Target sequence: MLVIPAIDLRDGKCVRLKQGDYAQETIYSDHPWKMALDWDVQGAQYLHLVDLDGAKTGRIENSDAIKGILDKLKVPCELGGGIRDEKTIAEALSWGIDRVIIGTKAIQDPQWLFNMTLAFPGKIALGIDAKDGKIAVSGWLEVSQITVEQFLDKVNDWPLAAIIYTDISKDGMLSGPNVETTALLASKSKPLVIASGGVSSVNDINNLKIAGVKAAIIGKALYDGKMTLQNALEAAAG

Starting nanobody sequence: QVQLQESGGGLVQAGGSLRLSCAASGNLARLAVLGWYRQAPGKEREFVAAIARRGTTSYADSVKGRFTISRDNAKNTVYLQMNSLKPEDTAVYYCASIREDYWGQGTQVTVSS

This is the structural model for those sequences.
Amino acid sequence: MLVIPAIDLRDGKCVRLKQGDYAQETIYSDHPWKMALDWDVQGAQYLHLVDLDGAKTGRIENSDAIKGILDKLKVPCELGGGIRDEKTIAEALSWGIDRVIIGTKAIQDPQWLFNMTLAFPGKIALGIDAKDGKIAVSGWLEVSQITVEQFLDKVNDWPLAAIIYTDISKDGMLSGPNVETTALLASKSKPLVIASGGVSSVNDINNLKIAGVKAAIIGKALYDGKMTLQNALEAAAG
Amino acid sequence: QVQLQESGGGLVQAGGSLRLSCAASGNLARLAVLGWYRQAPGKEREFVAAIARRGTTSYADSVKGRFTISRDNAKNTVYLQMNSLKPEDTAVYYCASIREDYWGQGTQVTVSS
Repeated sequence: MLVIPAIDLRDGKCVRLKQGDYAQETIYSDHPWKMALDWDVQGAQYLHLVDLDGAKTGRIENSDAIKGILDKLKVPCELGGGIRDEKTIAEALSWGIDRVIIGTKAIQDPQWLFNMTLAFPGKIALGIDAKDGKIAVSGWLEVSQITVEQFLDKVNDWPLAAIIYTDISKDGMLSGPNVETTALLASKSKPLVIASGGVSSVNDINNLKIAGVKAAIIGKALYDGKMTLQNALEAAAG
Repeated sequence: QVQLQESGGGLVQAGGSLRLSCAASGNLARLAVLGWYRQAPGKEREFVAAIARRGTTSYADSVKGRFTISRDNAKNTVYLQMNSLKPEDTAVYYCASIREDYWGQGTQVTVSS
């Protein structure tokens, strides 16, 4: 199973937000490339980058930090955070980003998502945030009535690089991931399904792996010291 | 193994019409996104149109309103109806299974002024 450390970027720094609250920030590094190098030295094979400022503006706001990571490392990186148009996708890929993550825009405009998967083959990842099996977007209930399964049926044949599945109830809670729901989605999905949210221990990694999940993103547990990346990689390897 | 075979190319006057066909074999053609690409001499291959198994379509801006992609799932065949043809449409047209990256050998379309 592929283990993917997360790096959240705000104001050019590596940060974590408590439960998505921009008022409750913890800064882990003033130099994001140093954090990325630390993950690389510990054996990371892929990095998950989120531009938290870009999530608010719809533009890439942490370009210097992102380019700094890409310049120092050969480890492939994915990038998310408010990417909503073709120009921004092309820009990120031109820097050497391996794949771009599209969330709310993809849910609101599936035709546009399809067009982007054709324009950038193998470079578009779909971010799905869900609660109780229903898709959530930037705080609007109208889209929350669409189930993850219904949306997967629509996009399953499309040339997506991956689907990143986040159970909102588990994100940042260190209470373990939604193994059963994530594994069911992975069993039905033609694109790679990447587990996100709640991964807190080696046991969680083992449970995801045994259930047939092929990749997982780990954030809070690594930064809070609840689990080392080396132990996570060791558990994922078997 | 999926095999793709194009047909229906030829010489046509500007303003005319052609219909290209792509016969797909194997199970992948029924599950794949099928499309058309074209390559003029000395140019890079460019996207023309695509259709997903469930009917979602996409078109290059240069052909919107003039070209129509369709598929017959029973025959494992994709069609490209090309209307109001222009000399700029002159190219070798390739059928592709986009997700699986299978390509046909191409069919020549030549549009004379």

The target was the bacterial enzyme 1-(5-phosphoribosyl)-5-[(5-phosphoribosylamino)methylideneamino] imidazole-4-carboxamide isomerase, which acts in histidine biosynthesis. The site considered here comprised its helical residues Gln111, Phe114, Asn115, Leu118 and Asn156 and its loop residues Asp157, Trp158, Pro159, Lys190 and Pro191, a mixture of nonpolar, polar and charged groups.

The binder was a 113-residue nanobody (VHH), numbered sequentially rather than by an antibody scheme, whose starting form could not be placed reliably on the target. All structures, and all verdicts on whether a mutation strengthened, weakened or maintained binding, were computed rather than measured. In each round, a script mutated the best design so far, termed the current lead, and the variant was compared with it.

Round 1 introduced Ser58→Val in the binder's CDR2 loop, and the variant ranked lower than the starting design. A small hydroxyl side chain became a branched, nonpolar one. Neither design had a dependable pose, so contacts could not explain the difference, and Ser58 was kept.

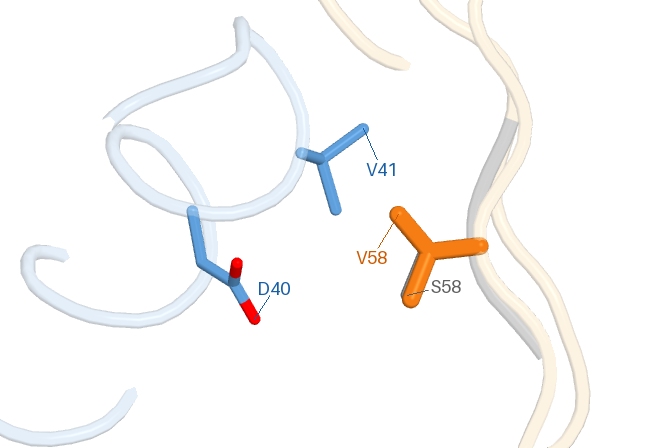
Ser58→Val near target Asp40 and Val41, with the earlier binder superposed on the new pose, the old side chain in gray, the new one in orange and target residues in blue. Throughout, dashed lines are the polar contacts of just the one model drawn; the text counts only contacts that most of the models share.

Round 2 combined Val33→Leu in CDR1 with Arg99→Asp in CDR3, and the predicted effect was negative. One mutation enlarged a hydrophobic side chain, while the other shortened a side chain and reversed its charge. The binder's placement stayed uncertain and neither mutation could be blamed individually; both were discarded.

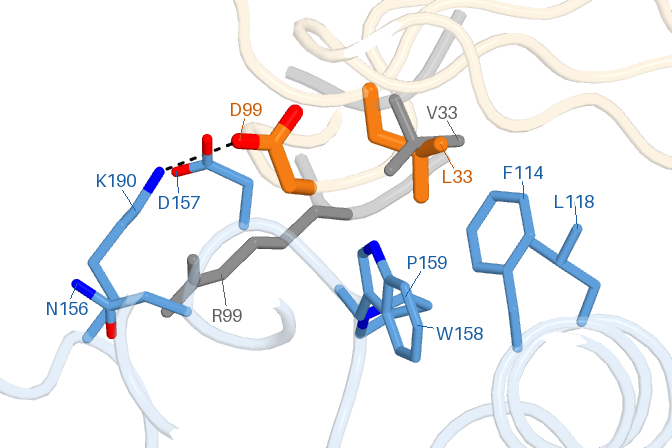
Val33→Leu and Arg99→Asp, shown with target Phe114, Leu118, Asn156 to Pro159, and Lys190.

In round 3, Arg53→Ser in CDR2 was inferior by the score. It replaced a long, positively charged side chain with a short, neutral one, but without a trustworthy pose the decline could not be traced to a lost interaction. The binder retained Arg53.

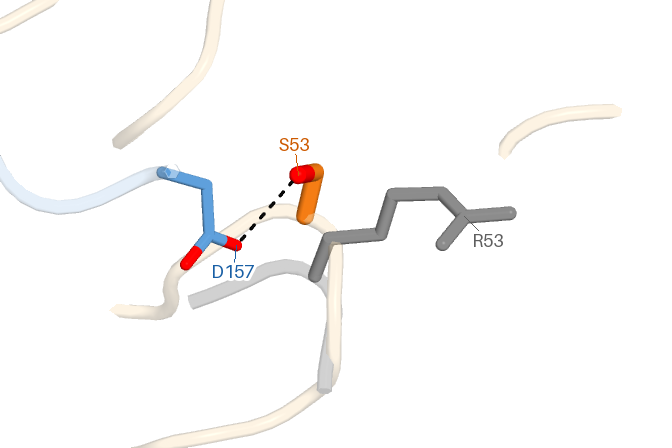
Arg53→Ser, shown with target Asp157.

Round 4 paired Leu31→Thr in CDR1 with Ser58→Arg in CDR2, giving a variant that was less likely to bind, by the model. The mutations made CDR1 more polar and added bulk and positive charge to CDR2. No well-defined interface emerged to account for the result, and the pair was dropped.

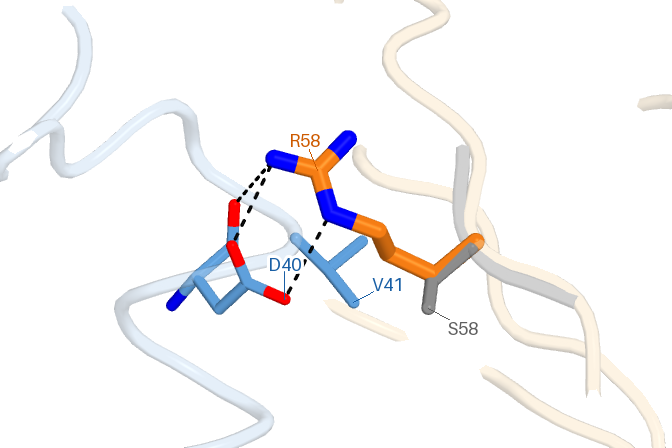
Ser58→Arg with target Asp40 and Val41, the earlier binder being overlaid on the new pose.

Ser58→Arg was tested alone in round 5 and also ranked lower than the current lead. Arginine was therefore unfavorable here even without the accompanying CDR1 mutation. Since valine had also fared worse than serine, binder position 58 may have preferred a small polar residue, although the unresolved poses offered no structural support. The starting design remained the current lead.

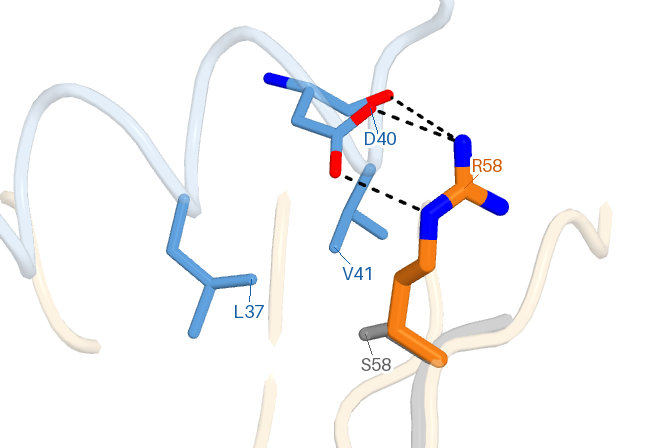
Ser58→Arg with target Leu37, Asp40 and Val41, after superposition of the earlier binder on the new pose.

In round 6, the CDR2 mutation Thr57→His was predicted to be damaging. An imidazole ring took the place of a compact side chain branched at its β-carbon. The binder's position was indeterminate both before and after, leaving the cause unknown, and the mutation was not adopted.

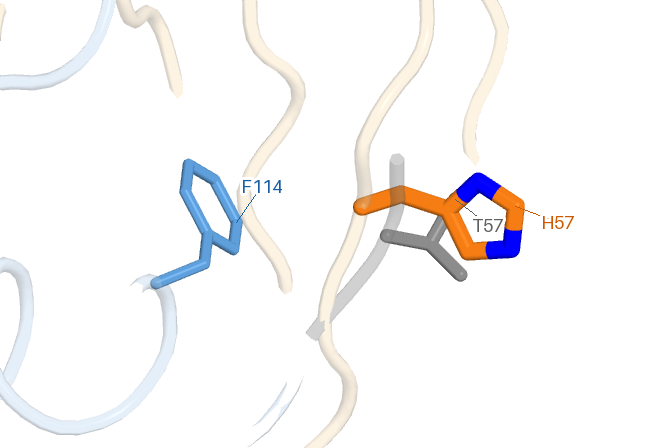
Thr57→His, shown with target Phe114.

Round 7 made Val33→Ala in CDR1, with a negative predicted effect. Trimming valine to a methyl side chain reduced the loop's nonpolar surface, but there was no reliable complex in which to judge whether that mattered. The binder kept Val33.

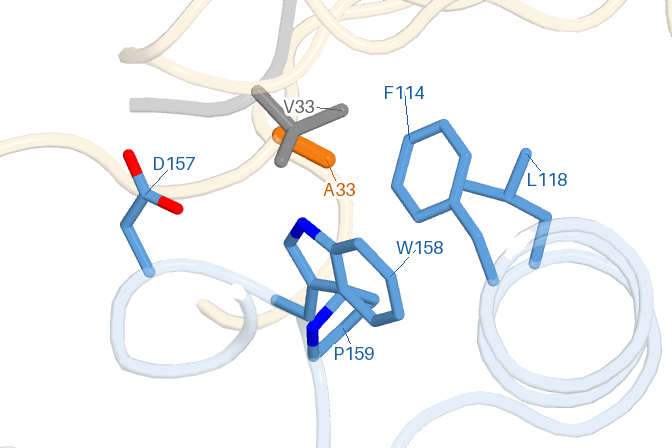
Val33→Ala, shown with target Phe114, Leu118, Asp157, Trp158 and Pro159.

In round 8, Thr57→Ile in CDR2 ranked higher than the starting design. The binder now adopted a credible pose, in which the backbone of its Ile57 formed a hydrogen bond with target Gln111. Because this was a main-chain bond, it did not directly explain the preference for isoleucine. One possibility was that keeping threonine's β-branching, which histidine lacked, while making the side chain nonpolar helped CDR2 settle against the target helix. The variant became the current lead.

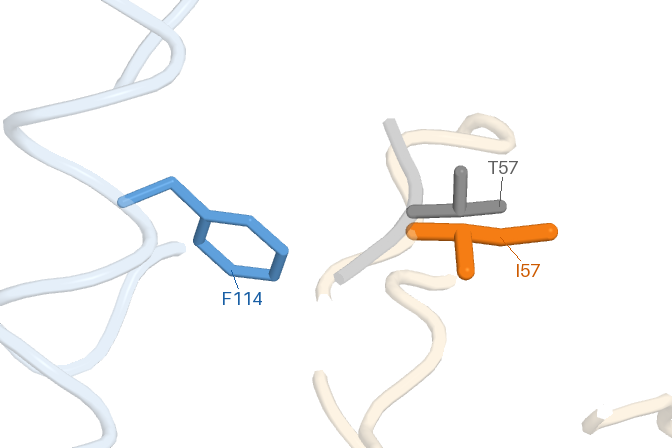
Thr57→Ile, shown with target Phe114.

Round 9 added Ala50→Thr in CDR2, and the predicted effect was strongly negative. In the current lead, the methyl group of binder Ala50 rested against target Leu118; with threonine, the complex could no longer be modelled with confidence. This suggested a close nonpolar fit with little room for a branch or a hydroxyl group. Ala50 was retained.

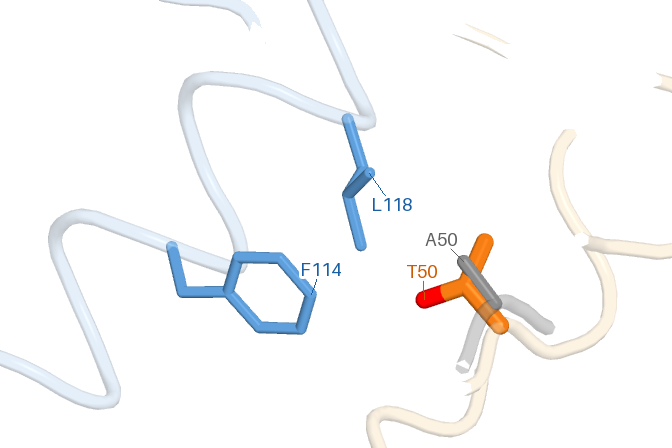
Ala50→Thr, shown with target Phe114 and Leu118.

In round 10, Ala32→Gly in CDR1 was far superior by the score. Binder Ala32 had lain against target Asp157, whereas glycine only grazed it. The neighboring binder residue Val33 gained contact with target Trp158, and binder Arg53 exchanged its salt bridge to target Asp157 for a backbone hydrogen bond to the same residue. Removing the methyl group, or allowing the backbone more freedom, may have let CDR1 seat its valine against the aromatic surface. Gly32 was carried forward with Ile57.

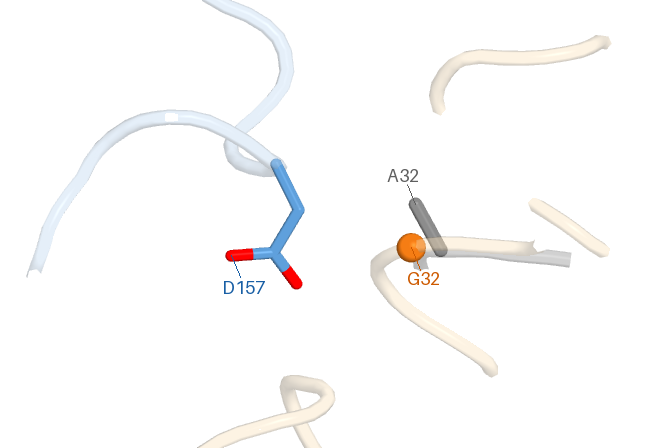
Ala32→Gly, shown with target Asp157.

Round 11 tested Arg99→Trp in CDR3, which left the binder much less likely to bind, by the model. Binder Arg99 had packed against target Pro159 and Lys190 and hydrogen-bonded to the Lys190 backbone. The tryptophan variant had no reliable pose. A rigid indole probably could not reproduce arginine's combination of a flexible stem that lies along a surface and a tip that donates hydrogen bonds. The current lead was unchanged.

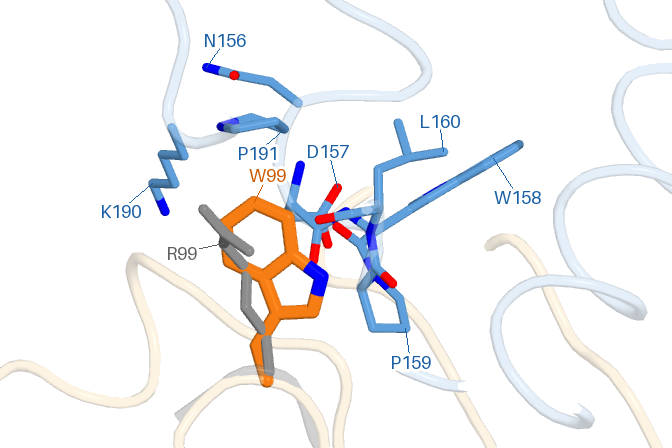
Arg99→Trp with target Asn156 to Leu160, Lys190 and Pro191, the variant being superposed on the earlier design's pose.

The reversion Ile57→Thr, made in round 12, ranked lower than the current lead. The backbone hydrogen bond from binder position 57 to target Gln111 was present with either residue, so the contacts did not explain the loss. Isoleucine was evidently not required for a defined pose once the binder carried Gly32, yet it was preferred to threonine in both backgrounds and was kept.

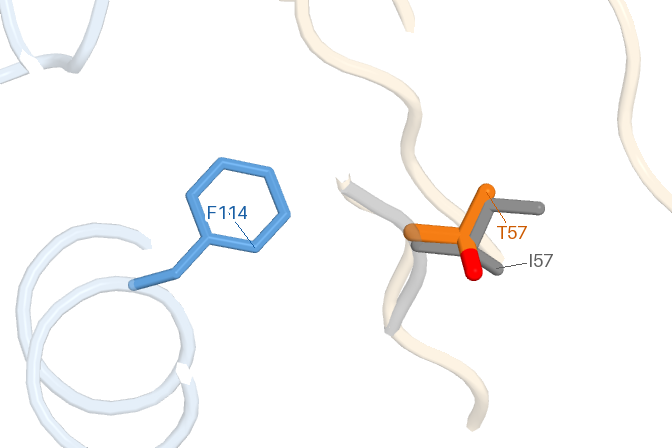
Ile57→Thr, shown with target Phe114.

Round 13 combined Arg54→Gly in CDR2 with Asp101→Gly in CDR3, and the pair was predicted to be advantageous. Binder Arg54 had touched target Asp153, whereas Gly54 made no persistent target contact; binder position 101 made none before or after. Elsewhere, binder Arg30 gained a salt bridge with target Asp157 while also approaching the like charge of target Lys190. Binder Arg53 lost both its backbone hydrogen bond to that aspartate and its own proximity to that lysine. The glycines may thus have acted indirectly, by letting the loops rearrange around the charged part of the site, but their contributions could not be separated. Both joined Gly32 and Ile57 in the current lead.

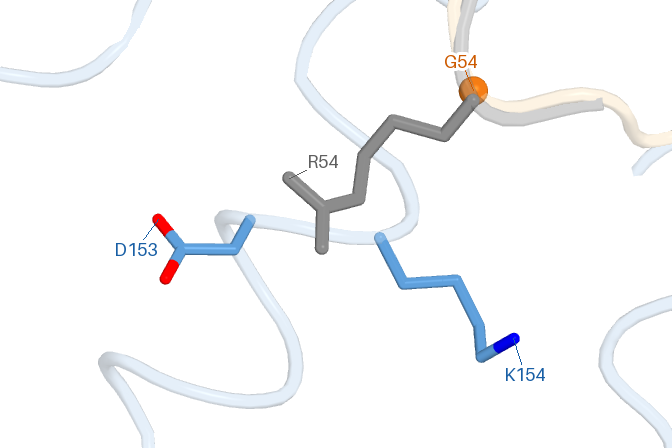
Arg54→Gly, shown with target Asp153 and Lys154.

In round 14, Thr56→Trp in CDR2 together with Arg99→Glu in CDR3 was inferior by the score. Binder Trp56 kept threonine's contacts with target Phe114 and Trp158 and extended to Pro110, Gln111 and Lys154. Binder Glu99 still met target Pro159, but lost arginine's packing against Lys190 and its hydrogen bond, which in the current lead went to the backbone of target Trp158. Binder Arg53 came against target Asp157, while binder Arg30 left Asp157 and Lys190, and binder Val33 lost contact with Trp158. Glutamate's inability to donate the hydrogen bond was a plausible cause, though the bulky tryptophan could also have displaced CDR1. Neither mutation was retained.

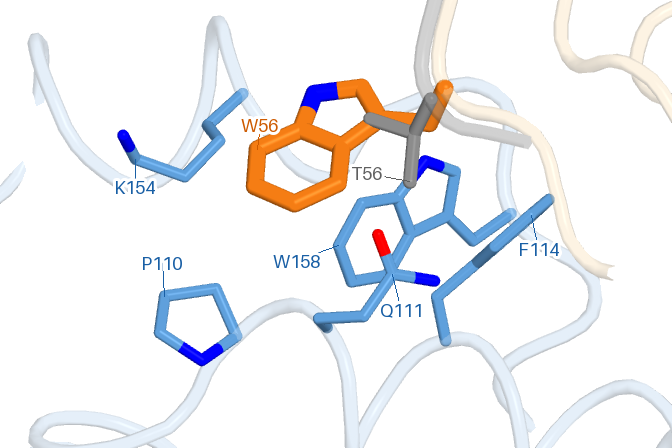
Thr56→Trp, shown with target Pro110, Gln111, Phe114, Lys154 and Trp158.

Round 15 introduced Arg99→Phe alone, and the variant ranked far lower. Phenylalanine preserved the contact with target Pro159, but neither the packing against Lys190 nor the hydrogen bond to the Trp158 backbone. The salt bridge with target Asp157 also passed from binder Arg30 to Arg53, and Arg30 moved away from target Lys190. Taken with the tryptophan result, this implied that nonpolar bulk could not substitute for arginine's reach and hydrogen bonding. Arg99 stayed in the current lead.

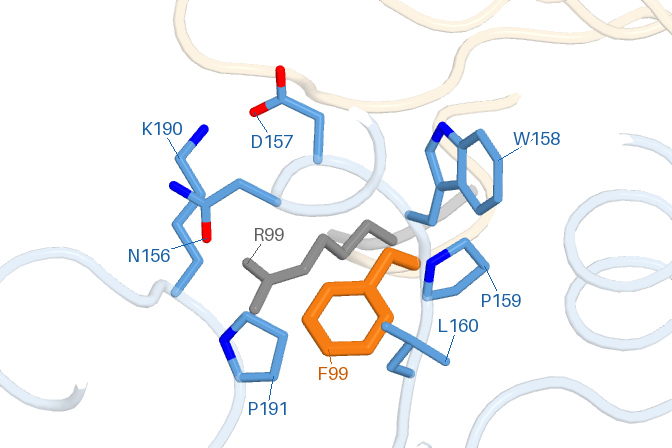
Arg99→Phe, shown with target Asn156 to Leu160, Lys190 and Pro191.

In round 16, Val33→Ala was repeated on the current lead and was predicted to be tolerated, ranking about the same. Binder Ala33 kept valine's contact with target Phe114, lost that with Trp158, and formed a backbone hydrogen bond to Asp157. Binder Arg53 also gained a backbone hydrogen bond to target Asp157, while binder Arg30 lost its salt bridge there. Binder Arg99 added a hydrogen bond to the backbone of target Leu160 and contact with Pro191. These gains may have offset the losses, and the contrast with round 7 indicated that the mutation's effect depended on the surrounding sequence. With no clear benefit, Val33 was kept.

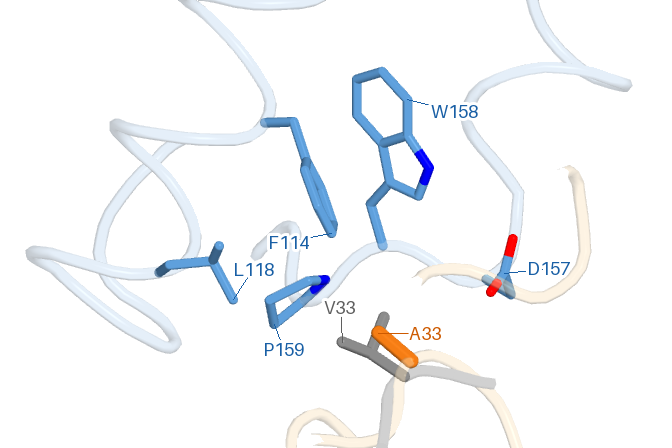
Val33→Ala alongside target Phe114, Leu118 and Asp157 to Pro159.

Round 17 made Val33→Gln, which was predicted to be severely damaging. Whereas binder Val33 had nestled against target Phe114 and Trp158, glutamine made only a glancing contact with Asp157. The pose shifted: binder Arg30 lost its salt bridge with target Asp157 and its proximity to Lys190, and binder Ile98 came away from target Leu118. A longer, polar side chain was probably ill suited to an aromatic surface that had accommodated valine or alanine in this background. The mutation was rejected.

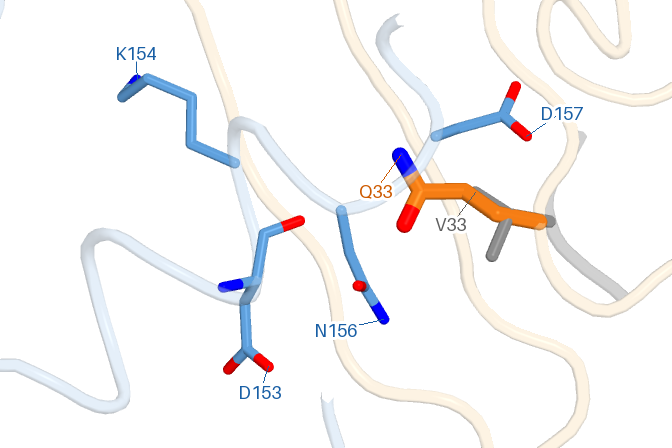
Val33→Gln with target Asp153, Lys154, Asn156 and Asp157, the earlier binder being overlaid on the new pose.

The best design overall was that of round 13, carrying Ala32→Gly, Arg54→Gly, Thr57→Ile and Asp101→Gly. It ranked far higher than the starting design, and its interface was predicted with confidence.

Final nanobody sequence: QVQLQESGGGLVQAGGSLRLSCAASGNLARLGVLGWYRQAPGKEREFVAAIARGGTISYADSVKGRFTISRDNAKNTVYLQMNSLKPEDTAVYYCASIREGYWGQGTQVTVSS

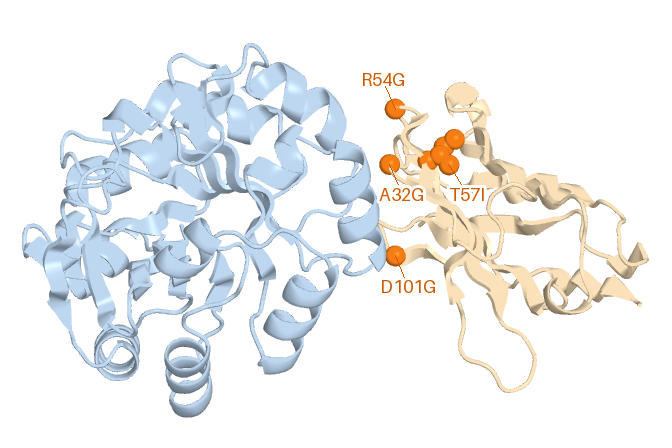
The whole final complex, with the target in pale blue, the binder in pale orange and the side chains that differ from the starting design as orange spheres.

Overall, the predictions favored a binder that covered the target's nonpolar patch of Phe114, Leu118, Trp158 and Pro159 with mostly compact side chains. Binder Val33 and Thr56 lay against target Phe114 and Trp158, with binder Ala52 also on Phe114. Binder Ala50, Ile98 and the framework residue Phe47 gathered around target Leu118, and Ile98 extended to Pro159. Polar contacts completed the interface: the binder's Ile57 backbone bonded to target Gln111, its Ser58 touched target Phe114 and bonded to Asn115, and its Arg99 lay along target Pro159 and Lys190 while bonding to the Trp158 backbone. Binder Arg30 paired with target Asp157 despite the nearby positive charge of Lys190, although, like Phe47, Ala52 and Ile98, it was never mutated.

At the binder positions tested, the predictions favored glycine at 32, a small nonpolar residue at 33, alanine at 50, isoleucine at 57 and arginine at 99, with glycines at 54 and 101 supported only as a pair. Ser58 and Arg53 were also preferred, but only in comparisons that lacked a reliable pose. The changes most strongly disfavored were threonine at 50, glutamine at 33 and an aromatic ring at 99. By inference, a binder for this site should avoid pushing larger polar groups onto the nonpolar patch, and should keep the long hydrogen-bond donor that reached the backbone of the target's loop.